# Sequence changes in a nanobody against tubulin-specific chaperone A

## Sequences and binding site

The target is tubulin-specific chaperone A from leotiomyceta, a group of fungi; the sequence may be one domain of the protein. It takes part in tubulin folding. The binder is a nanobody of 120 residues, numbered sequentially along the chain.

Target sequence: MAPPSKIAIATGSVLRLVKEEASYHKEIAQQEERITKLEASAGDENKEYTLRQEKQALAETRNVLPSMKTKISAALEKLEEALEANRDGGAEASAEDISKAEEAVAKGKEALGQAS

Starting binder sequence: QVQLQESGGGLVQAGGSLRLSCAASGRTSDIRRMAWFRQTPGKEREFVAAILLFLGITLYADSVKGRLTISRGNAKNTVSLQMNVLKPDDTAVYYCAAFETPPNSVKLYWGQGTQVTVSS

Structures and outcomes alike are computed, not measured: every effect reported rests on how a structure prediction model rates the interface.

The site is a helical surface of the target, rich in charged and polar side chains: Glu27, Glu54 and Glu60 are acidic, Lys26, Arg34, Lys37 and Arg52 are basic, and Tyr49, Ala57 and Val64 offer less polar patches. In the starting model, binder Arg32 and Arg33 (CDR1) form salt bridges with target Glu27 and Glu54. Binder Leu52, Leu55, Ile57 and Leu59 (CDR2) pack around target Tyr24, Ala57 and Thr61. CDR3 contributes Phe99, Thr101, Asn104, Val106 and Leu108, while framework Phe37, Arg45 and Trp110 meet target Tyr49.

Each mutant is compared with the baseline, the best design so far. The first baseline is the starting binder.

## Asn104 to Tyr

With Asn104 to Tyr tried in CDR3, binding to the target drops sharply, per the model. The baseline is unchanged. Asn104 hydrogen-bonds to target Lys37 and packs against it. The mutant has no reliable predicted placement, so no contacts can be read for Tyr104. Tyrosine is much bulkier than asparagine, which may make it hard to fit here.

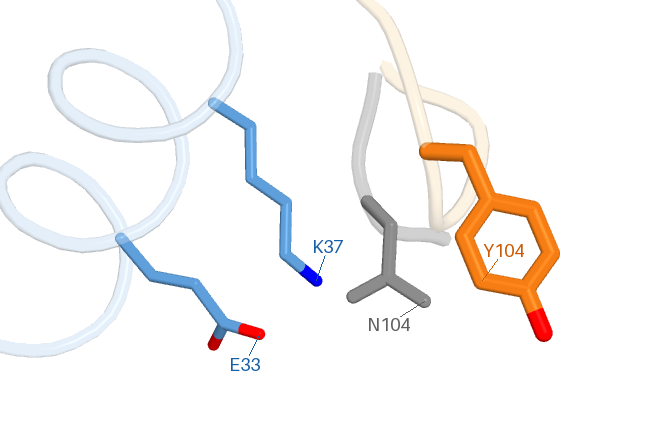
Binder Asn104 (gray) and its replacement Tyr (orange), laid onto the earlier pose, with target Glu33 and Lys37 in blue. The close-ups each come from a single predicted structure, whose polar contacts are dashed; the text follows the consensus of the predictions, so the two can differ.

## Arg32 to Val

If the binder undergoes Arg32 to Val, its complex with the target is predicted to form about as readily. With no gain, the baseline stays as it is. Arg32, in CDR1, has a salt bridge with target Glu27 and a hydrogen bond to Gln30. Val32 is uncharged and keeps no steady contact with the target. The near-neutral result suggests that the lost contacts contribute little in this model.

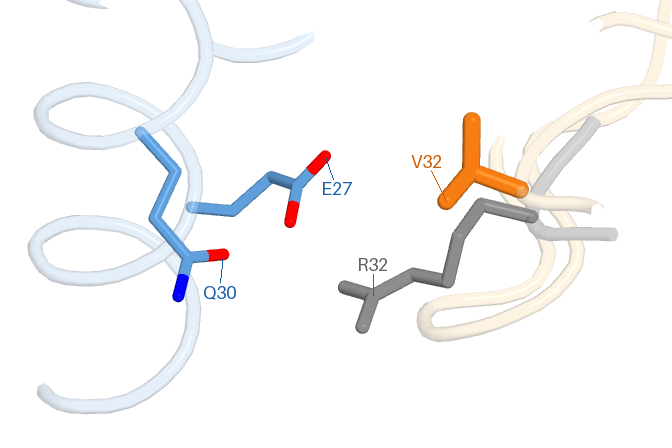
Binder Arg32 to Val, with target Glu27 and Gln30.

## Leu55 to Pro, Ile57 to Leu and Leu108 to Ile

Applied together to the baseline, these three replacements strongly disfavor binding in the prediction, and none is kept. In CDR2, Leu55 packs on target Tyr24 and Glu27, and Ile57 on Tyr24 and Thr61; in CDR3, Leu108 packs on Asn46. The mutant's pose is too uncertain to show what replaces these contacts. Proline restricts the backbone, a possible source of trouble, but the three effects cannot be separated.

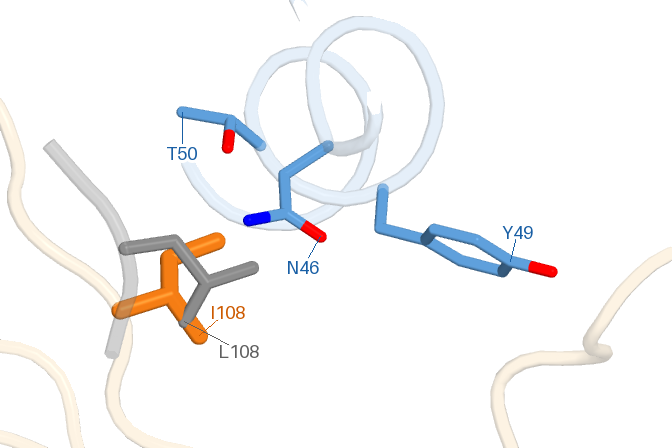
Binder Leu108 to Ile, with target Asn46, Tyr49 and Thr50.

## Phe99 to Leu

Scoring Phe99 to Leu suggests much better binding to the target, and the mutant becomes the new baseline. In CDR3, Phe99 packs on target Thr50 and Gln53; Leu99 packs on Gln53 and Glu54. Nearby, binder Arg33 exchanges its salt bridge with Glu54 for one with Glu60 and gains hydrogen bonds to Gln53 and Gln56. Arg32 loses its salt bridge with Glu27, and Leu108 its packing on Asn46. The smaller, non-aromatic leucine may let the surrounding side chains settle differently.

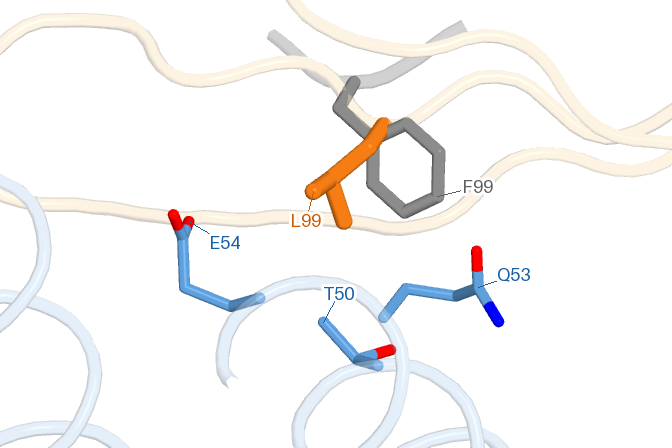
Binder Phe99 to Leu, with target Thr50, Gln53 and Glu54.

## Leu59 to Ile, Leu99 to Asn and Leu108 to Gln

Per the model, binding after this triple replacement moves far downward relative to the baseline, which is retained. Leu59 (CDR2) packs on target Gln56, Leu99 on Gln53 and Glu54, and Leu108 on Tyr49 and Thr50. None of the new side chains can be placed with confidence. Two of the replacements put polar groups where hydrophobic ones pack, a plausible cost, though the combination hides each share.

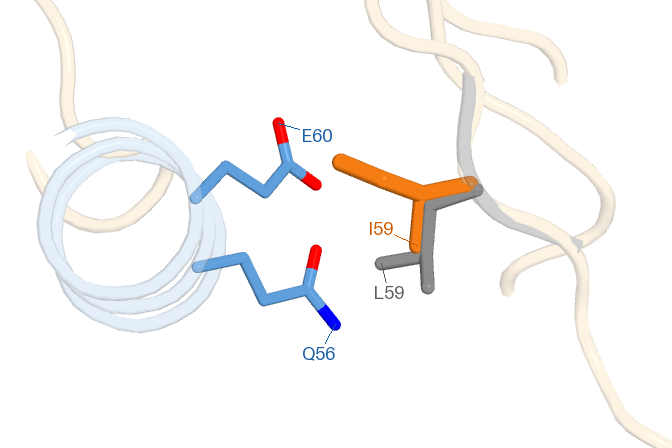
Binder Leu59 to Ile, laid onto the earlier pose, with target Gln56 and Glu60.

## Thr101 to Glu

An annotation for this mutant would read: Thr101 to Glu makes the binder bind the target much worse, as predicted. The baseline stands. Thr101, in CDR3, packs on target Arg34; Glu101 keeps that packing and adds a salt bridge with the same arginine. Meanwhile binder Arg33 gives up its hydrogen bonds to Gln53 and Gln56 and its salt bridge with Glu60, pairs with Glu54 instead, and lies near the like-charged Arg34. The local gain suits the charges, so the size of the drop is not fully explained by the contacts.

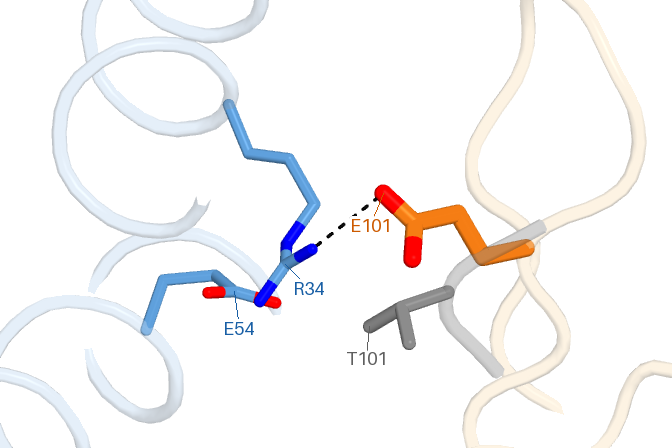
Binder Thr101 to Glu, with target Arg34 and Glu54.

## Leu52 to Ile

With Leu52 to Ile tried in CDR2, binding to the target drops markedly, per the model, and the baseline keeps Leu52. Both side chains pack on target Ala57. Elsewhere, Arg33 loses its salt bridge with Glu60, Ile57 its packing on Glu60, and Leu99 its packing on Gln53. There are gains too: Arg32 pairs with Glu27, Arg33 hydrogen-bonds to the backbone of Gln53, and Leu108 packs on Asn46. This mixed exchange does not clearly account for so large a loss.

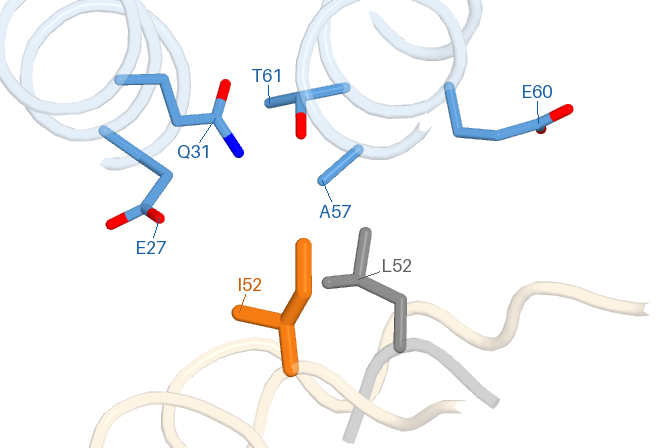
Binder Leu52 to Ile, with target Glu27, Gln31, Ala57, Glu60 and Thr61.

## Leu99 to Val

If the binder undergoes Leu99 to Val, its complex with the target is expected to form far less readily. The baseline keeps Leu99, which packs on target Gln53 and Glu54. Val99 is also hydrophobic, but the model gives it no dependable position. Its shorter side chain may reach the target less well.

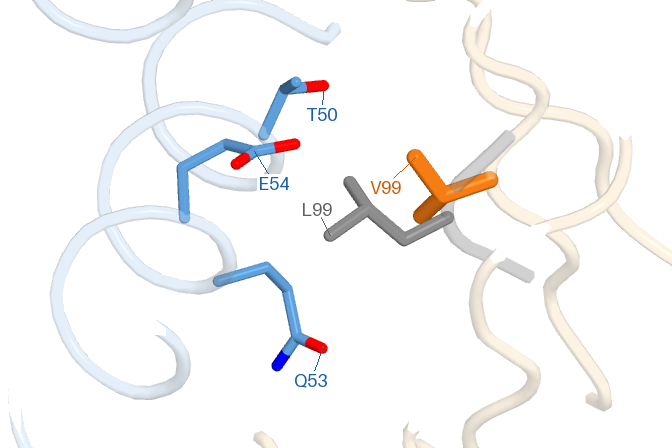
Binder Leu99 to Val, with target Thr50, Gln53 and Glu54.

## Leu55 to Met, Asn104 to Arg and Ser105 to Asn

Applied together to the baseline, these replacements are predicted to disfavor binding strongly, so the baseline is left alone. Leu55 packs on target Tyr24, Thr61 and Val64; Asn104 hydrogen-bonds to Lys37; Ser105 only grazes Arg34. The mutant's contacts cannot be resolved. Arg104 would bring positive charge toward the positively charged Lys37, a possible penalty, but no single replacement can be blamed.

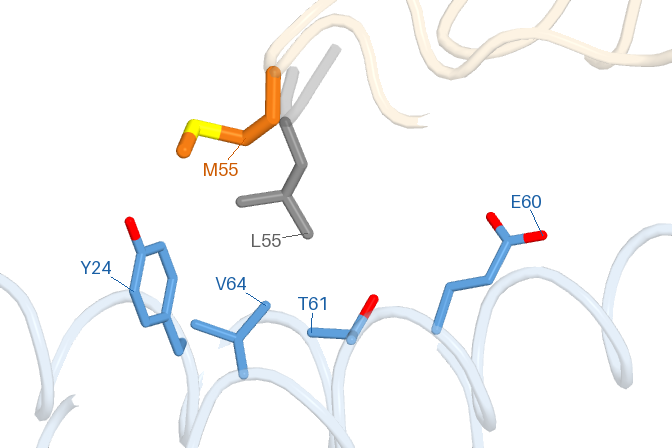
Binder Leu55 to Met, laid onto the earlier pose, with target Tyr24, Glu60, Thr61 and Val64.

## Ser105 to Thr, Val106 to Pro and Leu108 to Phe

Scoring this CDR3 triple suggests much poorer binding to the target, and the baseline carries on without it. Val106 packs on target Arg34, Leu38 and Thr50, and Leu108 on Tyr49 and Thr50, while Ser105 has only a marginal contact with Arg34. No trustworthy pose emerges for the mutant. A rigid proline and a bulkier phenylalanine could each disturb the loop; the data do not distinguish them.

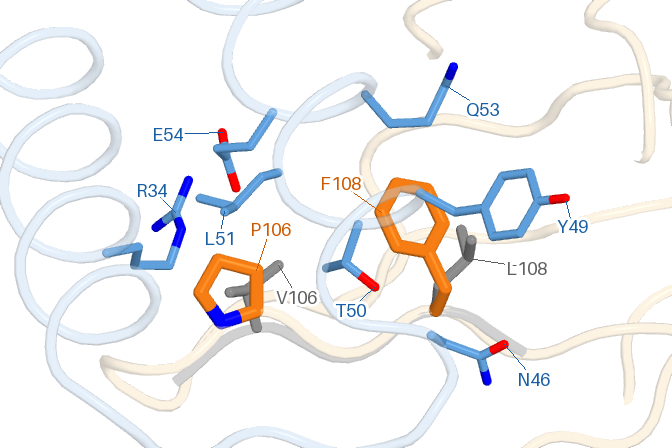
Binder Val106 to Pro and Leu108 to Phe, laid onto the earlier pose, with target Arg34, Asn46, Tyr49, Thr50, Leu51, Gln53 and Glu54.

## Leu108 to Asp

Per the model, binding after Leu108 to Asp moves far downward relative to the baseline, which does not change. Leu108 packs on target Tyr49 and Thr50. The position of Asp108 is left unresolved. Here the replacement stands alone, and a plausible reason is that a small, charged side chain cannot supply the hydrophobic packing of leucine.

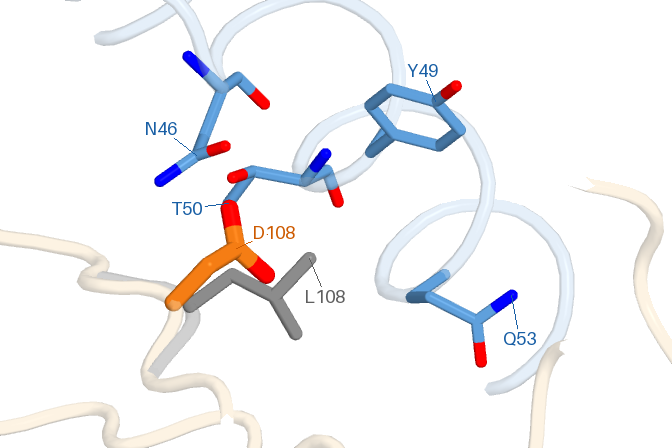
Binder Leu108 to Asp, laid onto the earlier pose, with target Asn46, Tyr49, Thr50 and Gln53.

## Arg33 to Pro

Arg33 to Pro, in CDR1, makes the binder bind the target much worse, according to the prediction, and is not carried forward. Arg33 packs on target Gln53, hydrogen-bonds to Gln53 and Gln56, and forms a salt bridge with Glu60. The mutant yields no pose firm enough to interpret. Proline's side chain has neither charge nor hydrogen-bonding groups, so it cannot replace these interactions.

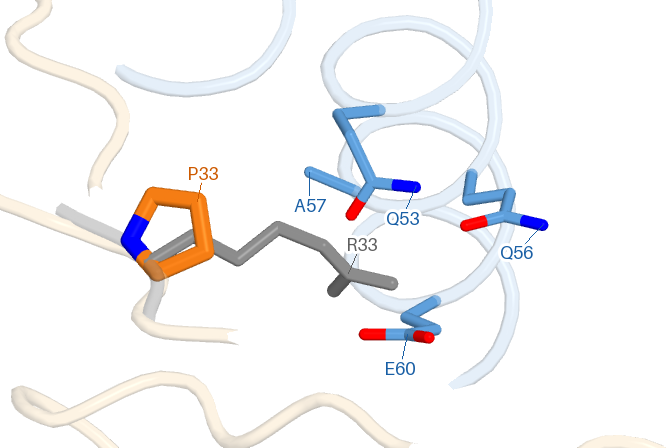
Binder Arg33 to Pro, laid onto the earlier pose, with target Gln53, Gln56, Ala57 and Glu60.

## Leu99 to Thr

With Leu99 to Thr tried, binding to the target falls steeply, per the model; the baseline retains leucine. Leu99 packs on target Gln53 and Glu54, whereas Thr99 cannot be placed reliably. Threonine is shorter and more polar, so it probably offers less hydrophobic packing.

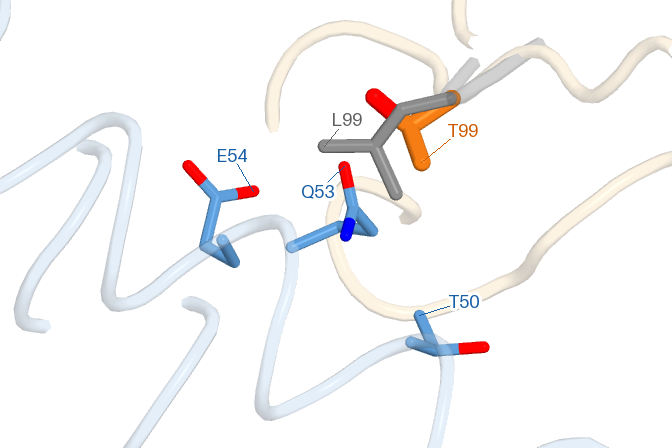
Binder Leu99 to Thr, laid onto the earlier pose, with target Thr50, Gln53 and Glu54.

## Leu52 to Lys

If the binder undergoes Leu52 to Lys, its complex with the target is predicted to form far less readily, and the baseline is kept. Leu52 packs on target Ala57. The model does not settle on contacts for Lys52. A likely factor is the charge, which suits a small nonpolar neighbor such as alanine poorly.

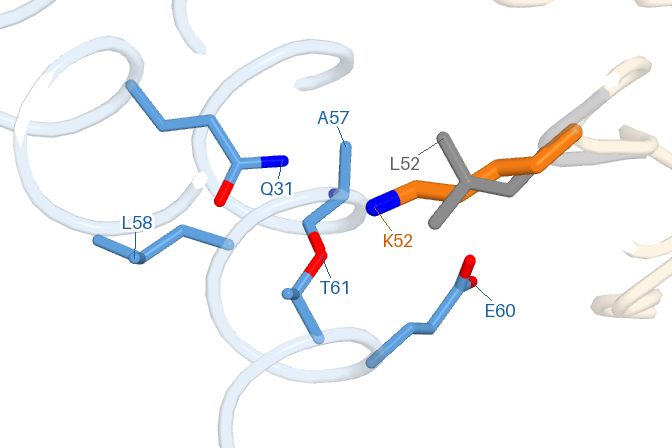
Binder Leu52 to Lys, laid onto the earlier pose, with target Gln31, Ala57, Leu58, Glu60 and Thr61.

## Leu52 to Val

Applied to the baseline, Leu52 to Val strongly disfavors binding in the prediction and is set aside. The packing of Leu52 on target Ala57 disappears, leaving Val52 with a faint contact to Glu60. Binder Phe54 also loses its packing on Glu27. Valine's shorter side chain may explain the lost contact with Ala57.

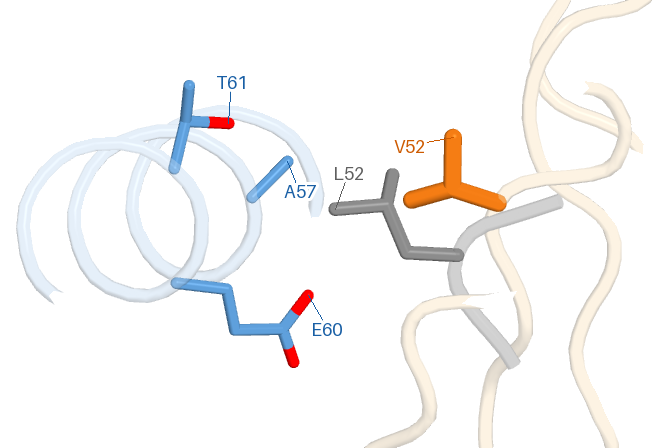
Binder Leu52 to Val, with target Ala57, Glu60 and Thr61.

## Leu52 to Ile, Phe54 to Arg and Ile57 to Leu

Scoring this CDR2 triple suggests better binding to the target, and the mutant becomes the new baseline. Ile52 packs on target Glu27 and Ala57, where Leu52 meets only Ala57. Phe54 packs on Glu27 and Thr61; Arg54 forms a salt bridge with Glu27, hydrogen-bonds to Gln30, and packs on Lys26 and Glu27, despite lying near the like-charged Lys26. Leu57 extends packing from Glu60 to Thr61 and Val64.

Binder Arg33 again trades its contacts with Gln53, Gln56 and Glu60 for a salt bridge with Glu54. Framework Glu44 pairs with Arg52, and Phe47 packs on Gln56. The opposite charges of Arg54 and Glu27 plausibly help. Ile52 alone is predicted to be harmful on the earlier baseline, but the separate effects of Arg54 and Leu57 remain unknown.

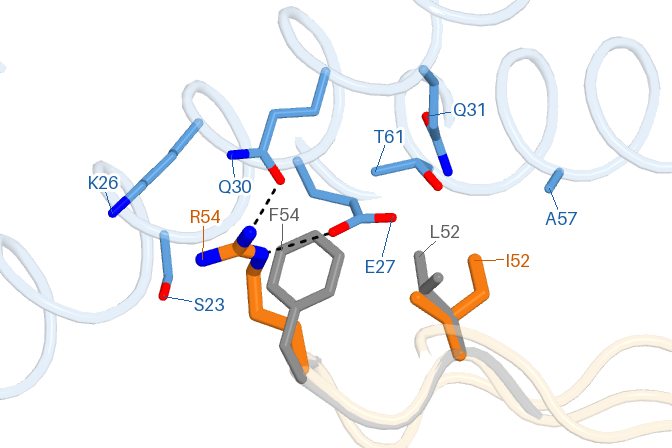
Binder Leu52 to Ile and Phe54 to Arg, with the old binder laid onto the new pose and target Ser23, Lys26, Glu27, Gln30, Gln31, Ala57 and Thr61.

## Leu99 to Gln

Per the model, binding after Leu99 to Gln moves far downward relative to the baseline, so Leu99 remains. In this baseline it packs on target Glu54. Gln99 has no well-defined predicted placement. Glutamine is longer than valine or threonine but polar, so length alone does not appear to be enough here.

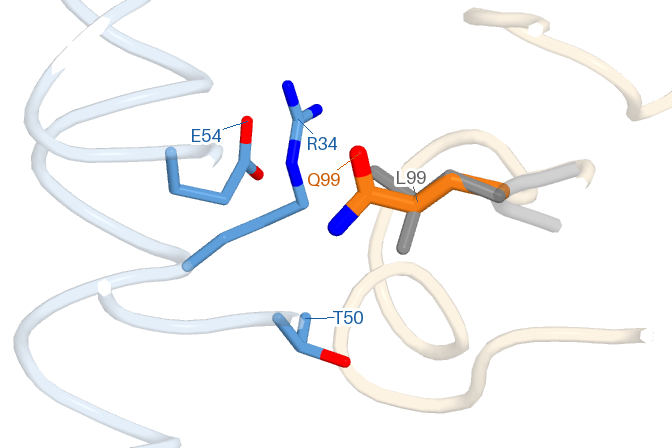
Binder Leu99 to Gln, laid onto the earlier pose, with target Arg34, Thr50 and Glu54.

## Thr101 to Glu on the current baseline

Thr101 to Glu now makes the binder bind the target better, as predicted, and is carried forward. Thr101 packs on target Arg34; Glu101 keeps this packing and forms salt bridges with both Arg34 and Lys37. Binder Arg32 also packs on Arg34, despite their like charges. Negative charge suits this basic pair. In the earlier background, the same replacement coincides with a rearrangement of Arg33; here Arg33 already pairs with Glu54, which may be why the outcome differs.

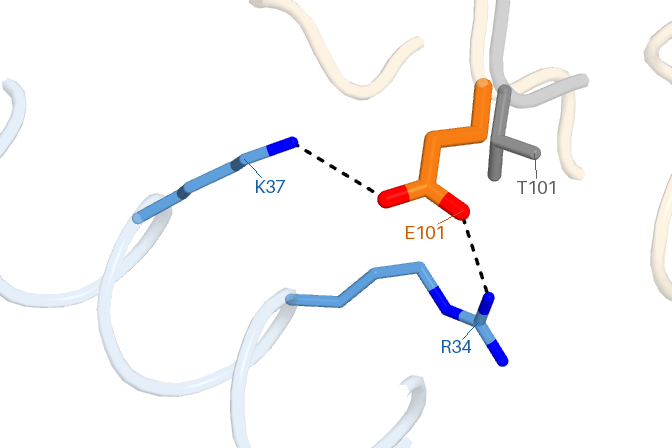
Binder Thr101 to Glu, with target Arg34 and Lys37.

## Leu55 to Ala

With Leu55 to Ala tried, binding to the target drops heavily, per the model, and the baseline holds. Leu55 packs on target Ser23, Tyr24 and Glu27. The prediction gives no secure position for Ala55. Alanine's much smaller side chain probably leaves most of this packing unfilled.

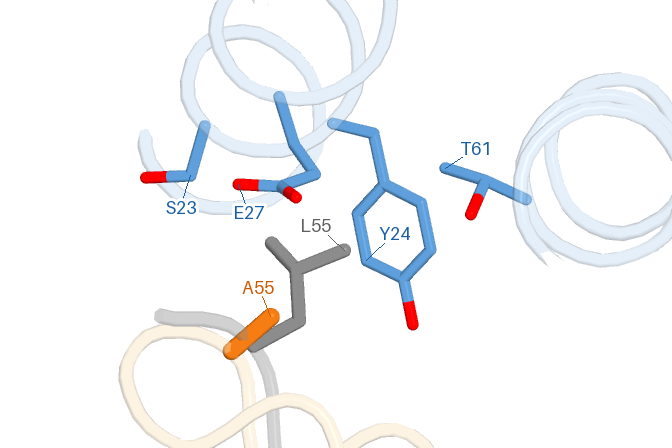
Binder Leu55 to Ala, laid onto the earlier pose, with target Ser23, Tyr24, Glu27 and Thr61.

## Final design

The best design combines Leu52 to Ile, Phe54 to Arg, Ile57 to Leu, Phe99 to Leu and Thr101 to Glu. It is predicted to bind far better than the starting binder, with a confidently modelled interface.

Final binder sequence: QVQLQESGGGLVQAGGSLRLSCAASGRTSDIRRMAWFRQTPGKEREFVAAIILRLGLTLYADSVKGRLTISRGNAKNTVSLQMNVLKPDDTAVYYCAALEEPPNSVKLYWGQGTQVTVSS

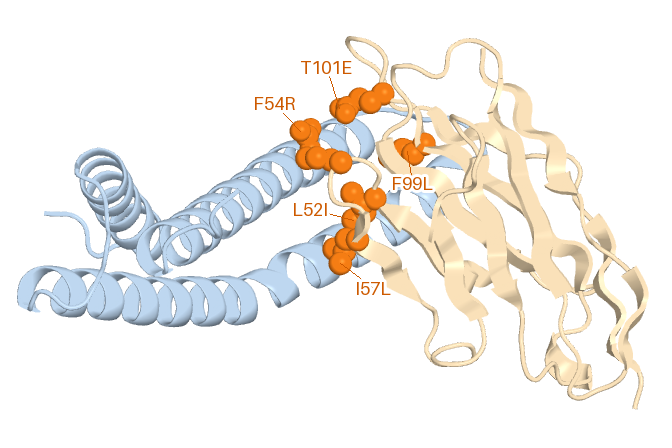
The whole final complex, with the target in pale blue, the binder in pale orange, and the side chains that differ from the start as orange spheres.

## What this target wants from a binder

The predictions favor a binder that matches the target's charges around a hydrophobic core. In CDR3, position 99 favors leucine: phenylalanine ranks well below it, and valine, threonine and glutamine each fare far worse. Position 108 also favors leucine over aspartate; isoleucine, glutamine and phenylalanine appear only in failed combinations, so their own effects are uncertain.

In CDR2, leucine at position 55 packs near target Tyr24, and alanine is a poor substitute. Position 52 depends on its surroundings: isoleucine, valine and lysine each do badly alone, yet isoleucine is accepted beside Arg54 and Leu57. Arginine at 54 faces Glu27 and Gln30, a sensible match, though its separate contribution is untested.

In CDR1, Arg33 finds acidic partners in Glu54 or Glu60, and proline there is strongly disfavored. Arg32 seems more dispensable, at least in the starting background. Glutamate at 101 suits Arg34 and Lys37, but only once the rest of the interface accommodates it. Asn104, beside Lys37, is best not exchanged for tyrosine; arginine there is doubtful, having been tested only in a combination.

The main things to avoid are shortened or polar side chains at the leucine positions and proline in the contacting loops, with the caveat that proline at 55 and 106 is seen only alongside other replacements. A replacement that fails in one background can merit another test after its neighbors change.